# Reading a nanobody interface with cold shock protein ScoF

The target is cold shock protein ScoF from Chlamydiota, possibly one domain of it: MFRQGIVKWYDPAKHFGFITEDGEGNEDLFFHKSNILTEDLALEKGQRVEFDVKKSEKGLEATDIKPLTE

The starting binder is a 124-residue nanobody: QVKLEESGGGSVQTGGSLRLTCAASGRTSIIEAVGWFRQAPGKEREFVSGIYTDVDYTGYADSVKGRFTISRDNAKNTVDLQMNSLKPEDTAIYYCAAATEIGDPRYKNNYDYWGQGTQVTVSS

Predicted structure:
């Protein structure tokens, strides 16, 4: 149901990053820190995550982002 | 409040190279990202490459990866696009654009300021 991917990079000082979604030919998905479901979890490059995707006139954005523990 | 000027356009043969420069003036401290877009006759303006001012990230359209390189000089307030191995399909008006808010640099609606464009023509 949720989409899955890997944090490509995340800049906590600028409050944004990109996720590479699983699957063929996928483009990176932009996300803002405010879309991380738990603030106690640090997102790091290479972290596997679940997320949803929001569409807007400013592009696609990953939302409801949470780490996959395994 | 931000003014952008493109330079470096012109005509070259297939396989040639050109270097475009986007020079920013005015309130340049508010710029978070600069992007290059291009528009061929009869087509929509499309993303070519983008770079953030203060974060080490560069983006490229698939059609230009490995051939084009974007770089920035924050001291000079310039962003360059080195275009190598040019093809006739690269013929277009090239626009630089500046975003004042953090967003996905691949989408033109995230950009607040635009240059007037510079023509690049690649002949067979």
């Amino acid at each position: 149901m949720f989409r899955q991917g890997i944090v490509k990079w995340y800049d906590p000082a600028k409050h944004f990053g990109f996720i590479t979604e699983d699957g063929e030919g996928n483009e990176d998905l932009f996300f803002h820190k405010s879309n991380i479901l738990t603030e106690d979890l640090a997102l790091e490059k290479g972290q596997r995550v679940e997320f949803d995707v929001k569409k807007s006139e400013k592009g696609l954005e990953a939302t409801d982002i949470k780490p996959l523990t395994e | 409040q931000v003014k952008l000027e493109e330079s470096g356009g012109g005509s070259v043969q297939t396989g040639g190279s050109l270097r475009l420069t986007c020079a920013a003036s005015g309130r340049t401290s508010i710029i978070e990202a600069v992007g290059w877009f291009r528009q061929a006759p009869g087509k929509e303006r499309e993303f070519v490459s983008g770079i953030y001012t203060d974060v080490d990230y560069t983006g490229y359209a698939d059609s230009v990866k490995g051939r084009f390189t974007i770089s920035r000089d924050n001291a000079k307030n310039t962003v360059d696009l080195q275009m190598n191995s040019l093809k006739p399909e690269d013929t277009a008006i090239y626009y630089c654009a500046a975003a004042t808010e953090i967003g996905d640099p691949r989408y033109k609606n995230n950009y607040d300021y635009w240059g007037q464009g510079t023509q690049v023509t690649v002949s067979s």

Numbering runs sequentially along each chain, without an antibody scheme. All structures and binding outcomes here are computed predictions, with no affinity measurements behind them.

The site on ScoF is a patch of aromatic strand residues, Trp9, Phe16, Phe18 and Phe30, bordered by loops carrying Lys14, Glu27, Asp28 and the stretch from Glu57 to Gly59. The nanobody starts with Tyr52, Val55 and Tyr57 of CDR2 and Ile102 and Asp104 of CDR3 against the aromatics. Its Glu32 and Asp54 pair with the target's Lys14, while Arg106, Tyr107, Asn109 and Asn110 meet the other loops.

Every replacement is in the binder. Each design is built from and compared with the reference, meaning the best design so far.

## 1. Positions 57 and 110

Q: What happens when we change tyrosine 57 to tryptophan in CDR2 and asparagine 110 to tyrosine in CDR3?

A: The pair is predicted to impair binding. Trp57 keeps the tyrosine's contacts with the target's Trp9 and Phe18. Asn110 lay against the target's Lys58 and hydrogen-bonded to its backbone, whereas Tyr110 finds no lasting partner. That loss is a plausible cause, though the replacements are not separated.

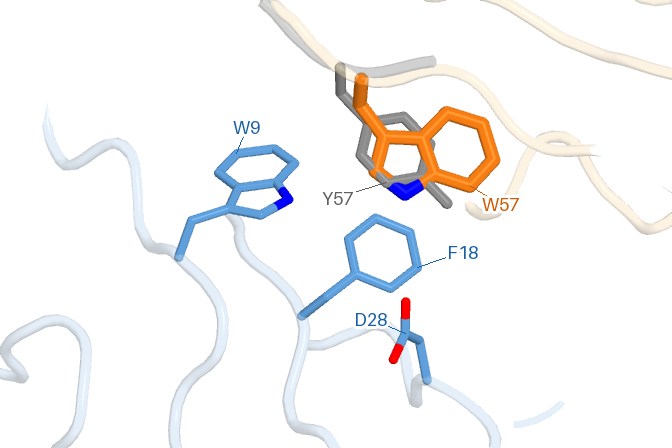
Tyrosine 57 to tryptophan near Trp9, Phe18 and Asp28, with the old side chain gray, the new one orange and target residues blue. Dashes in these pictures mark polar contacts in a single prediction; the text counts only contacts that most of the models share.

## 2. Positions 52 and 107

Q: How does the binder fare with tyrosine 52 to tryptophan in CDR2 and tyrosine 107 to phenylalanine in CDR3?

A: Affinity is expected to fall sharply. In the reference, Tyr52 rests on the target's Phe16, and Tyr107 on its Lys58 and Gly59. Both positions stay aromatic, yet no reliable complex emerges, so we cannot tell whether the added bulk or the missing hydroxyls matter.

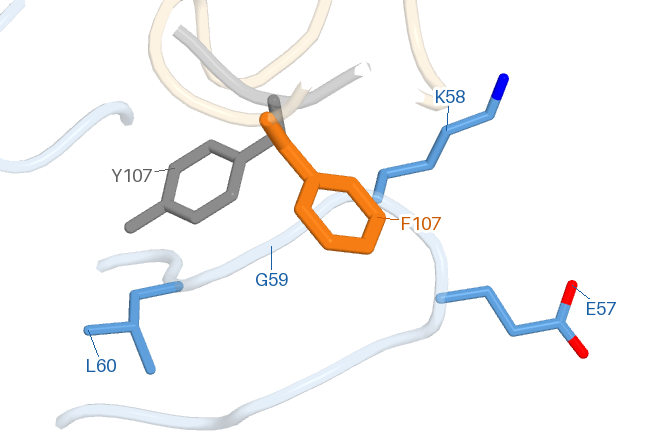
Tyrosine 107 to phenylalanine beside target residues Glu57 to Leu60.

## 3. Positions 52 and 107

Q: And if we take tyrosine 52 to phenylalanine and tyrosine 107 to arginine?

A: This design is predicted to impair binding severely. Position 52 loses only a hydroxyl, while position 107 trades a ring for a positive charge beside the target's Lys58. Repulsion is conceivable, but the model cannot place the binder with any certainty.

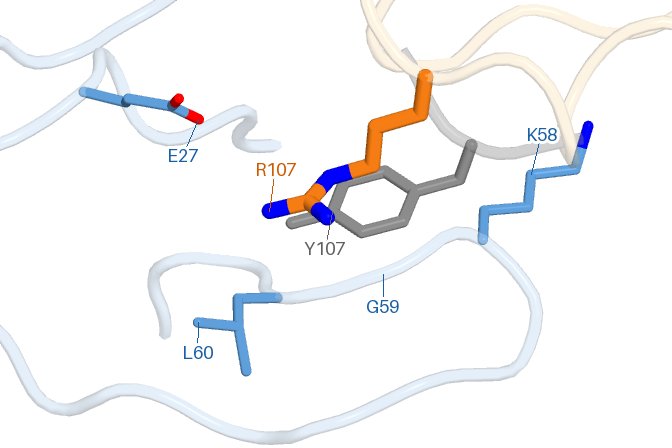
Tyrosine 107 to arginine near the target's Glu27, Lys58, Gly59 and Leu60.

## 4. Position 103

Q: What follows from changing glycine 103 to tryptophan in CDR3?

A: The replacement is predicted to improve binding, and this design becomes the reference. Glycine only grazed the target's Phe30, while tryptophan lies against Phe30, His32 and Lys58. A broad ring suits both aromatic neighbours and a lysine's hydrocarbon stem. The added contact apparently outweighs the loss of the hydrogen bond from binder Asn109 to the backbone of target Glu57.

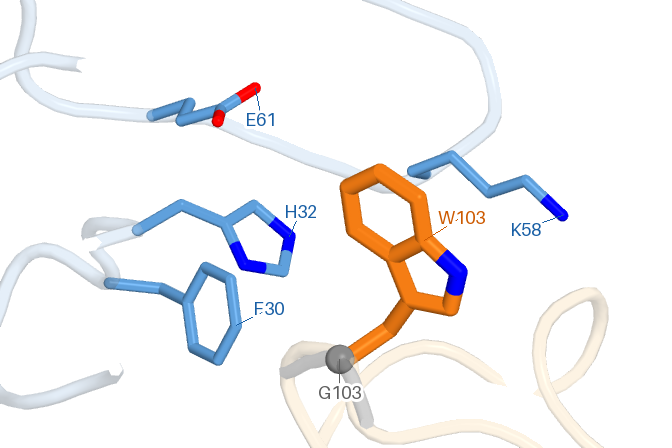
Glycine 103 to tryptophan among the target's Phe30, His32, Lys58 and Glu61.

## 5. Positions 103 and 109

Q: What if CDR3 takes tryptophan 103 to glycine together with asparagine 109 to glutamate?

A: We expect this to reduce affinity greatly. Glu109 meets the target's Glu57 and Lys58, where asparagine only brushed Glu57, but Gly103 gives up nearly all the tryptophan's contacts. Binder Tyr52 also leaves the target's Phe18, and Ile102 leaves its Lys14. Losing the ring probably costs, and putting one acid beside another may too.

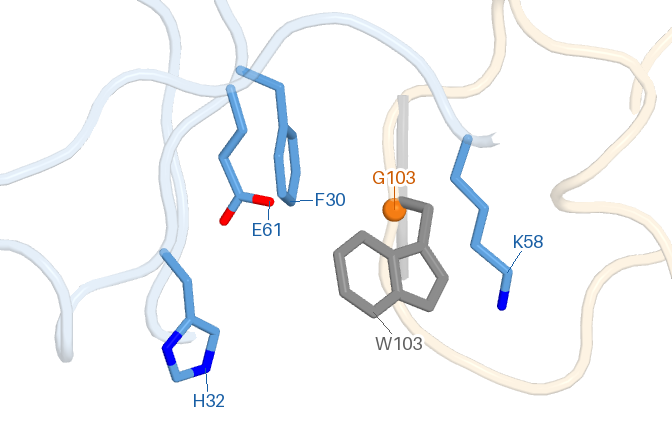
Tryptophan 103 to glycine, with the target's Phe30, His32, Lys58 and Glu61.

## 6. Position 106

Q: What does arginine 106 to asparagine do in CDR3?

A: It is predicted to impair binding. Arginine formed a salt bridge with the target's Glu27 and a hydrogen bond to the backbone of Asp28, and the short, neutral asparagine holds neither. New contacts from binder Pro105 to target Phe18, and from Tyr107 to the target's Leu60 backbone, do not compensate. This acidic loop seems to suit a long, positive side chain.

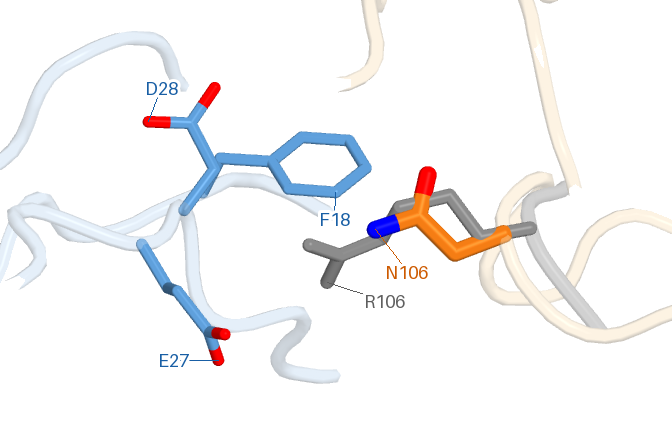
Arginine 106 to asparagine near the target's Phe18, Glu27 and Asp28.

## 7. Positions 103 and 104

Q: Where do tryptophan 103 to phenylalanine and aspartate 104 to methionine, neighbours in CDR3, take us?

A: They are expected to reduce affinity drastically. Both original residues contact the target's Phe30, and a smaller ring and a nonpolar chain could in principle do likewise. The prediction yields no dependable arrangement, however, so contacts cannot explain the result.

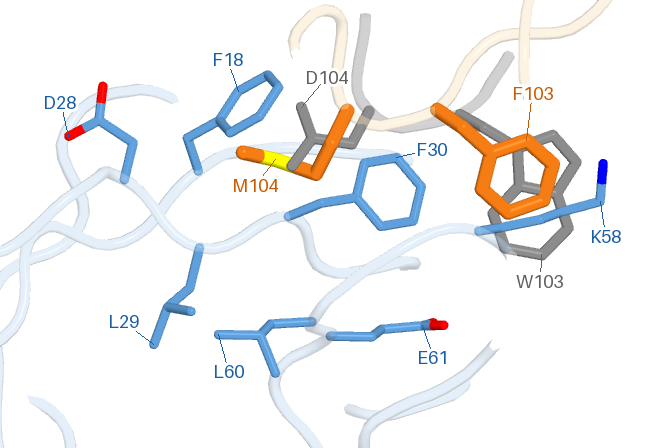
Tryptophan 103 to phenylalanine and aspartate 104 to methionine around the target's Phe18, Phe30 and Lys58.

## 8. Positions 57 and 102

Q: What comes of tyrosine 57 to arginine in CDR2 with isoleucine 102 to tyrosine in CDR3?

A: The combination is predicted to impair binding heavily. Arg57 retains the target's Trp9 and Phe18 and pairs with Asp28, but approaches the like-charged Lys8. Tyr102 hydrogen-bonds to the target's Lys14 and stays on Phe16, yet loses Phe30. Binder Glu32 also loses its salt bridge to Lys14, and Tyr52 its contact with Phe18. The bulkier residue 102 may unsettle its surroundings, though neither replacement is isolated.

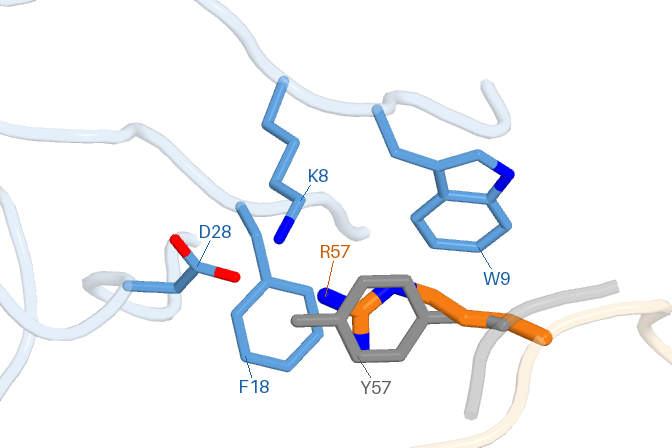
Tyrosine 57 to arginine beside the target's Lys8, Trp9, Phe18 and Asp28.

## 9. Position 107

Q: What is the effect of tyrosine 107 to phenylalanine alone?

A: It is expected to reduce affinity. The ring still covers the target's Gly59 but no longer touches Lys58. Since only a hydroxyl has gone, we can infer that this polar group helps seat the ring against the loop.

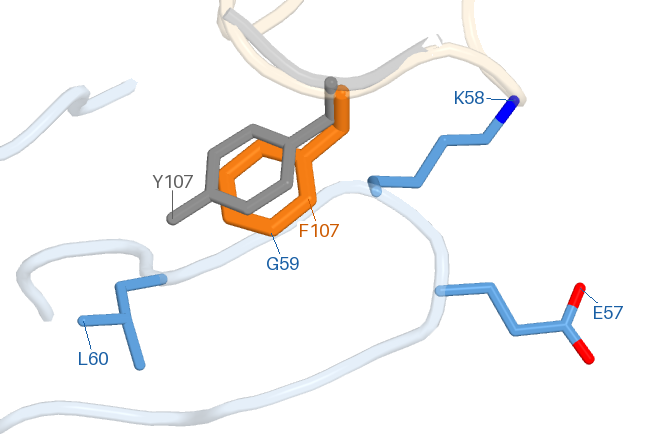
Tyrosine 107 to phenylalanine against the target's Glu57, Lys58, Gly59 and Leu60.

## 10. Positions 52 and 106

Q: How about tyrosine 52 to aspartate in CDR2 and arginine 106 to lysine in CDR3?

A: These are predicted to impair binding badly, and no trustworthy complex is obtained. Lysine preserves the charge facing the target's Glu27. Aspartate is the harsher change, putting a small acid where a ring lay on the target's Phe16 and Phe18. That makes it the likelier cause, without establishing it.

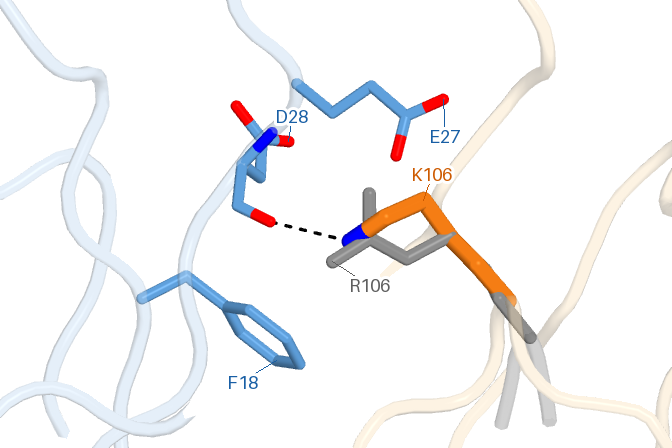
Arginine 106 to lysine with the target's Phe18, Glu27 and Asp28.

## 11. Position 32

Q: In CDR1, what results from glutamate 32 to tryptophan?

A: The change is expected to reduce affinity. Tryptophan leans on the target's Lys14 but cannot reproduce the glutamate's salt bridge, and binder Asp54 and Ile102 both lose close packing with that lysine. Lys14 appears better served here by an opposite charge than by a large ring.

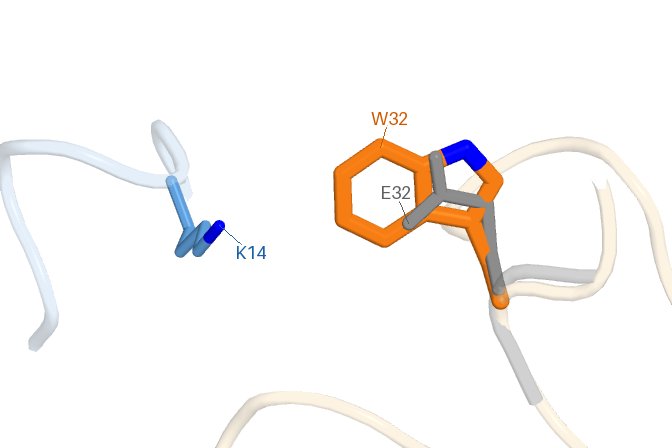
Glutamate 32 to tryptophan next to the target's Lys14.

## 12. Position 102

Q: What does isoleucine 102 to alanine mean for CDR3?

A: It is predicted to impair binding. Isoleucine spans the target's Lys14, Phe16 and Phe30, while alanine reaches only Phe16. A single methyl group probably leaves this largely nonpolar space underfilled.

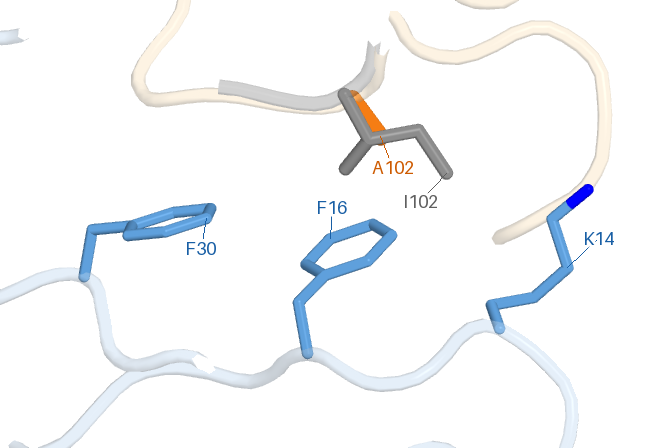
Isoleucine 102 to alanine among the target's Lys14, Phe16 and Phe30.

## 13. Position 56

Q: What happens with aspartate 56 to glutamate in CDR2?

A: Predicted binding is essentially unchanged, and the reference stays. Neither residue makes a persistent contact with the target, so lengthening the side chain while keeping its charge presumably has little to act on.

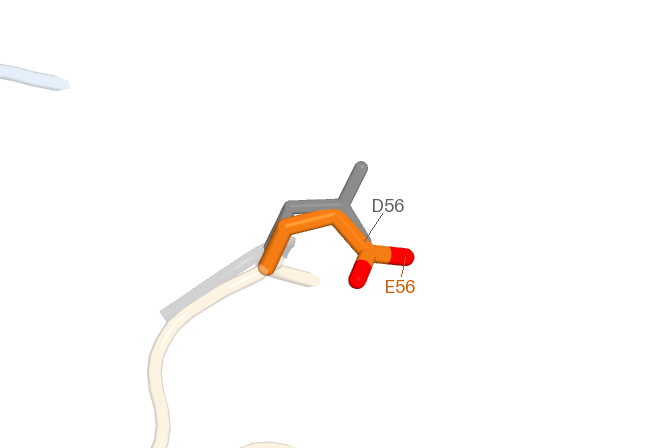
Aspartate 56 to glutamate, with no target residue close enough to draw.

## 14. Positions 102 and 107

Q: How do isoleucine 102 to leucine and tyrosine 107 to histidine work out in CDR3?

A: Together they are expected to reduce affinity steeply. Leucine moves the branch point of the side chain facing the target's Phe16 and Phe30, and histidine offers a smaller, more polar ring to its Lys58 and Gly59. With no credible binding geometry, we cannot apportion the effect.

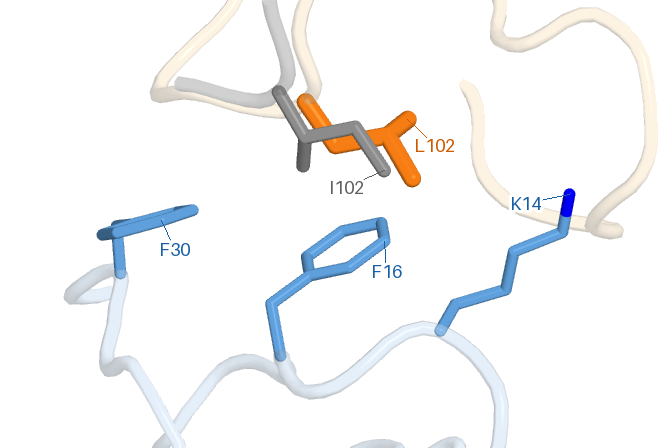
Isoleucine 102 to leucine near the target's Lys14, Phe16 and Phe30.

## 15. Position 107

Q: What about tyrosine 107 to aspartate, facing the target's Lys58 and Gly59?

A: This is predicted to impair binding severely, leaving the binder without a settled position. An acid could attract a lysine, but aspartate lacks the flat surface that tyrosine lays over this loop. Since phenylalanine costs less, the ring itself seems important.

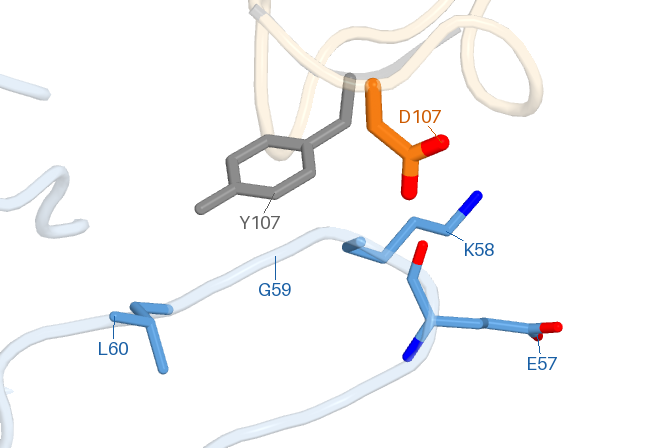
Tyrosine 107 to aspartate, laid onto the reference's pose beside target residues Glu57 to Leu60.

## 16. Positions 105 and 106

Q: What do proline 105 to isoleucine and arginine 106 to lysine do in CDR3?

A: They are predicted to improve binding, giving a new reference. Proline only skimmed the target's Phe18, and isoleucine has no stable target contact. Lys106 keeps the hydrogen bond to the target's Asp28 backbone and lies against Glu27, without the former salt bridge. These contacts do not explain the gain. Removing proline might let the loop settle differently, but neither replacement can take sole credit.

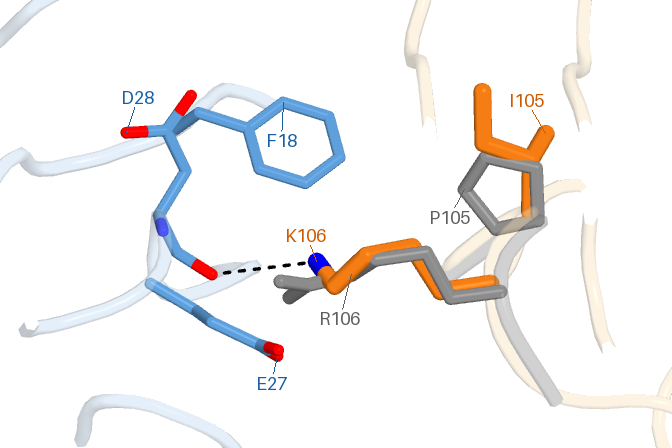
Proline 105 to isoleucine and arginine 106 to lysine near the target's Phe18, Glu27 and Asp28.

## 17. Positions 57 and 99

Q: What follows when tyrosine 57 to arginine in CDR2 accompanies alanine 99 to methionine in CDR3?

A: The pair is expected to enhance affinity, and both replacements enter the reference. Tyr57 touched the target's Trp9 and Phe18 and hydrogen-bonded to Asp28, whereas Arg57 keeps only Trp9. Binder Tyr52 gains contact with Trp9 as Val55 loses it. Residue 99 makes no regular target contact before or after.

Arginine can stack favorably on tryptophan, but the contacts give no clear explanation. Design 8 also carries Arg57, so its effect may depend on the accompanying residues.

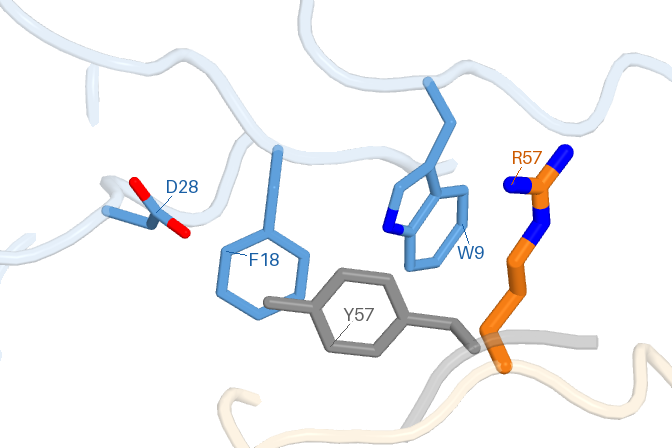
Tyrosine 57 to arginine with the target's Trp9, Phe18 and Asp28.

## 18. Positions 52 and 57

Q: Within CDR2, what is the result of tyrosine 52 to phenylalanine and arginine 57 to methionine?

A: This design is predicted to impair binding greatly. Phe52 stays on the target's Phe16 and Phe18 but loses Trp9. Met57 touches Trp9 and adds Phe18, and binder Val55 regains Trp9. So much contact survives that the size of the drop is unexplained, although the lost hydroxyl or the lost charge could contribute.

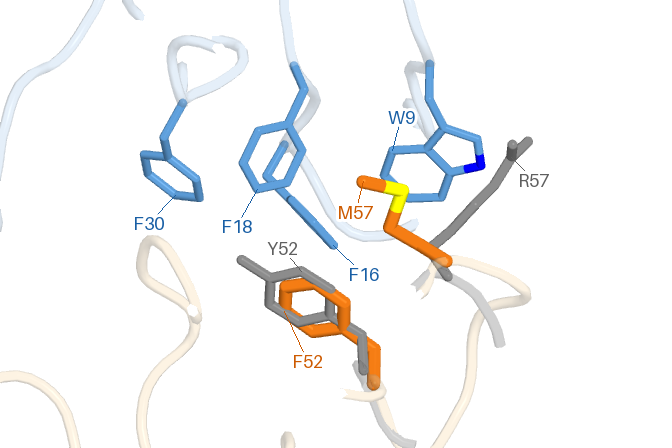
Tyrosine 52 to phenylalanine and arginine 57 to methionine over the target's Trp9, Phe16, Phe18 and Phe30.

## 19. Positions 57 and 102

Q: What if we combine arginine 57 to tyrosine in CDR2 with isoleucine 102 to proline in CDR3?

A: Expected affinity drops sharply. Tyr57 contacts the target's Lys8, Trp9 and Phe18 and hydrogen-bonds to Asp28. Pro102 keeps Phe16 but loses Lys14 and Phe30, as alanine did. Binder Tyr52 leaves the target's Trp9, Asp54 loosens against Lys14, and Val55 trades Phe16 for Trp9. Earlier references accommodate Tyr57, so the short, rigid proline is the stronger suspect, though it is not tested alone.

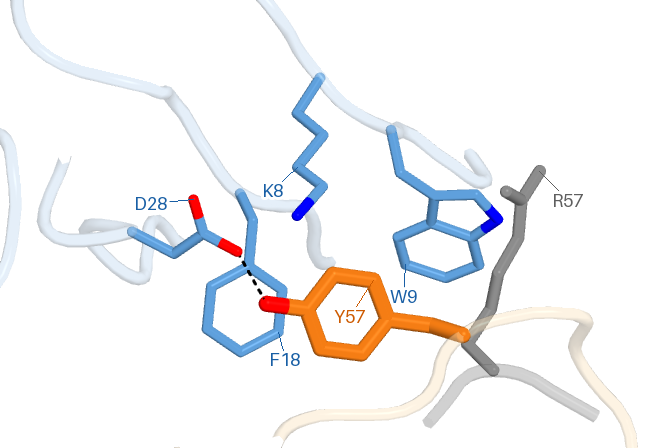
Arginine 57 to tyrosine beside the target's Lys8, Trp9, Phe18 and Asp28.

## The resulting nanobody

The best overall is design 17: QVKLEESGGGSVQTGGSLRLTCAASGRTSIIEAVGWFRQAPGKEREFVSGIYTDVDRTGYADSVKGRFTISRDNAKNTVDLQMNSLKPEDTAIYYCAAMTEIWDIKYKNNYDYWGQGTQVTVSS

It carries tyrosine 57 to arginine, alanine 99 to methionine, glycine 103 to tryptophan, proline 105 to isoleucine and arginine 106 to lysine. Its interface is modelled with confidence, and it is predicted to bind far better than the starting nanobody.

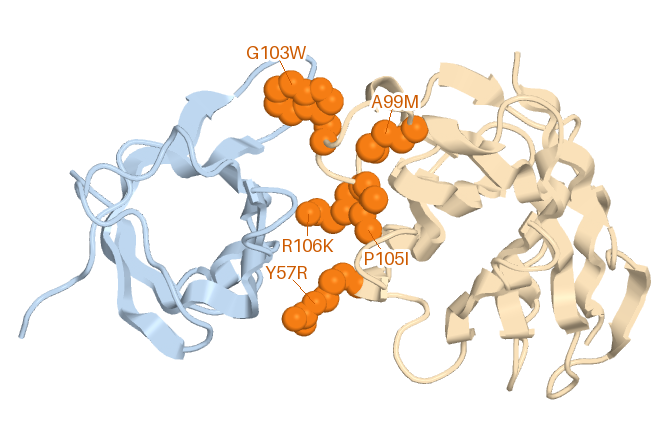
The final complex, with the target pale blue, the binder pale orange and side chains that differ from the start as orange spheres.

## What ScoF wants from a binder

The predictions favor close coverage of the target's aromatic patch. Binder Tyr52 spans Trp9, Phe16 and Phe18, with Val55 also on Phe16 and Asp104 on Phe18 and Phe30. Ile102 fills the space among Lys14, Phe16 and Phe30. Tryptophan at 103, against Phe30 and Lys58, is the only gain traced to a single replacement.

Around the rim, they favor the binder's acidic Glu32 and Asp54 for Lys14, and a long, positive residue at 106 for Glu27 and Asp28. Tyr107 covers the target's Gly59 and, in the final model, hydrogen-bonds to Glu27, while Asn110 holds the backbone of Lys58. Arg57 with Met99, and Ile105 with Lys106, are supported only as pairs.

The predictions argue against shrinking residue 102, removing the charge at 32 or 106, or taking the ring or hydroxyl from 107. Every design that alters Tyr52 also fares much worse, though always with a second replacement, so keeping it is the cautious choice.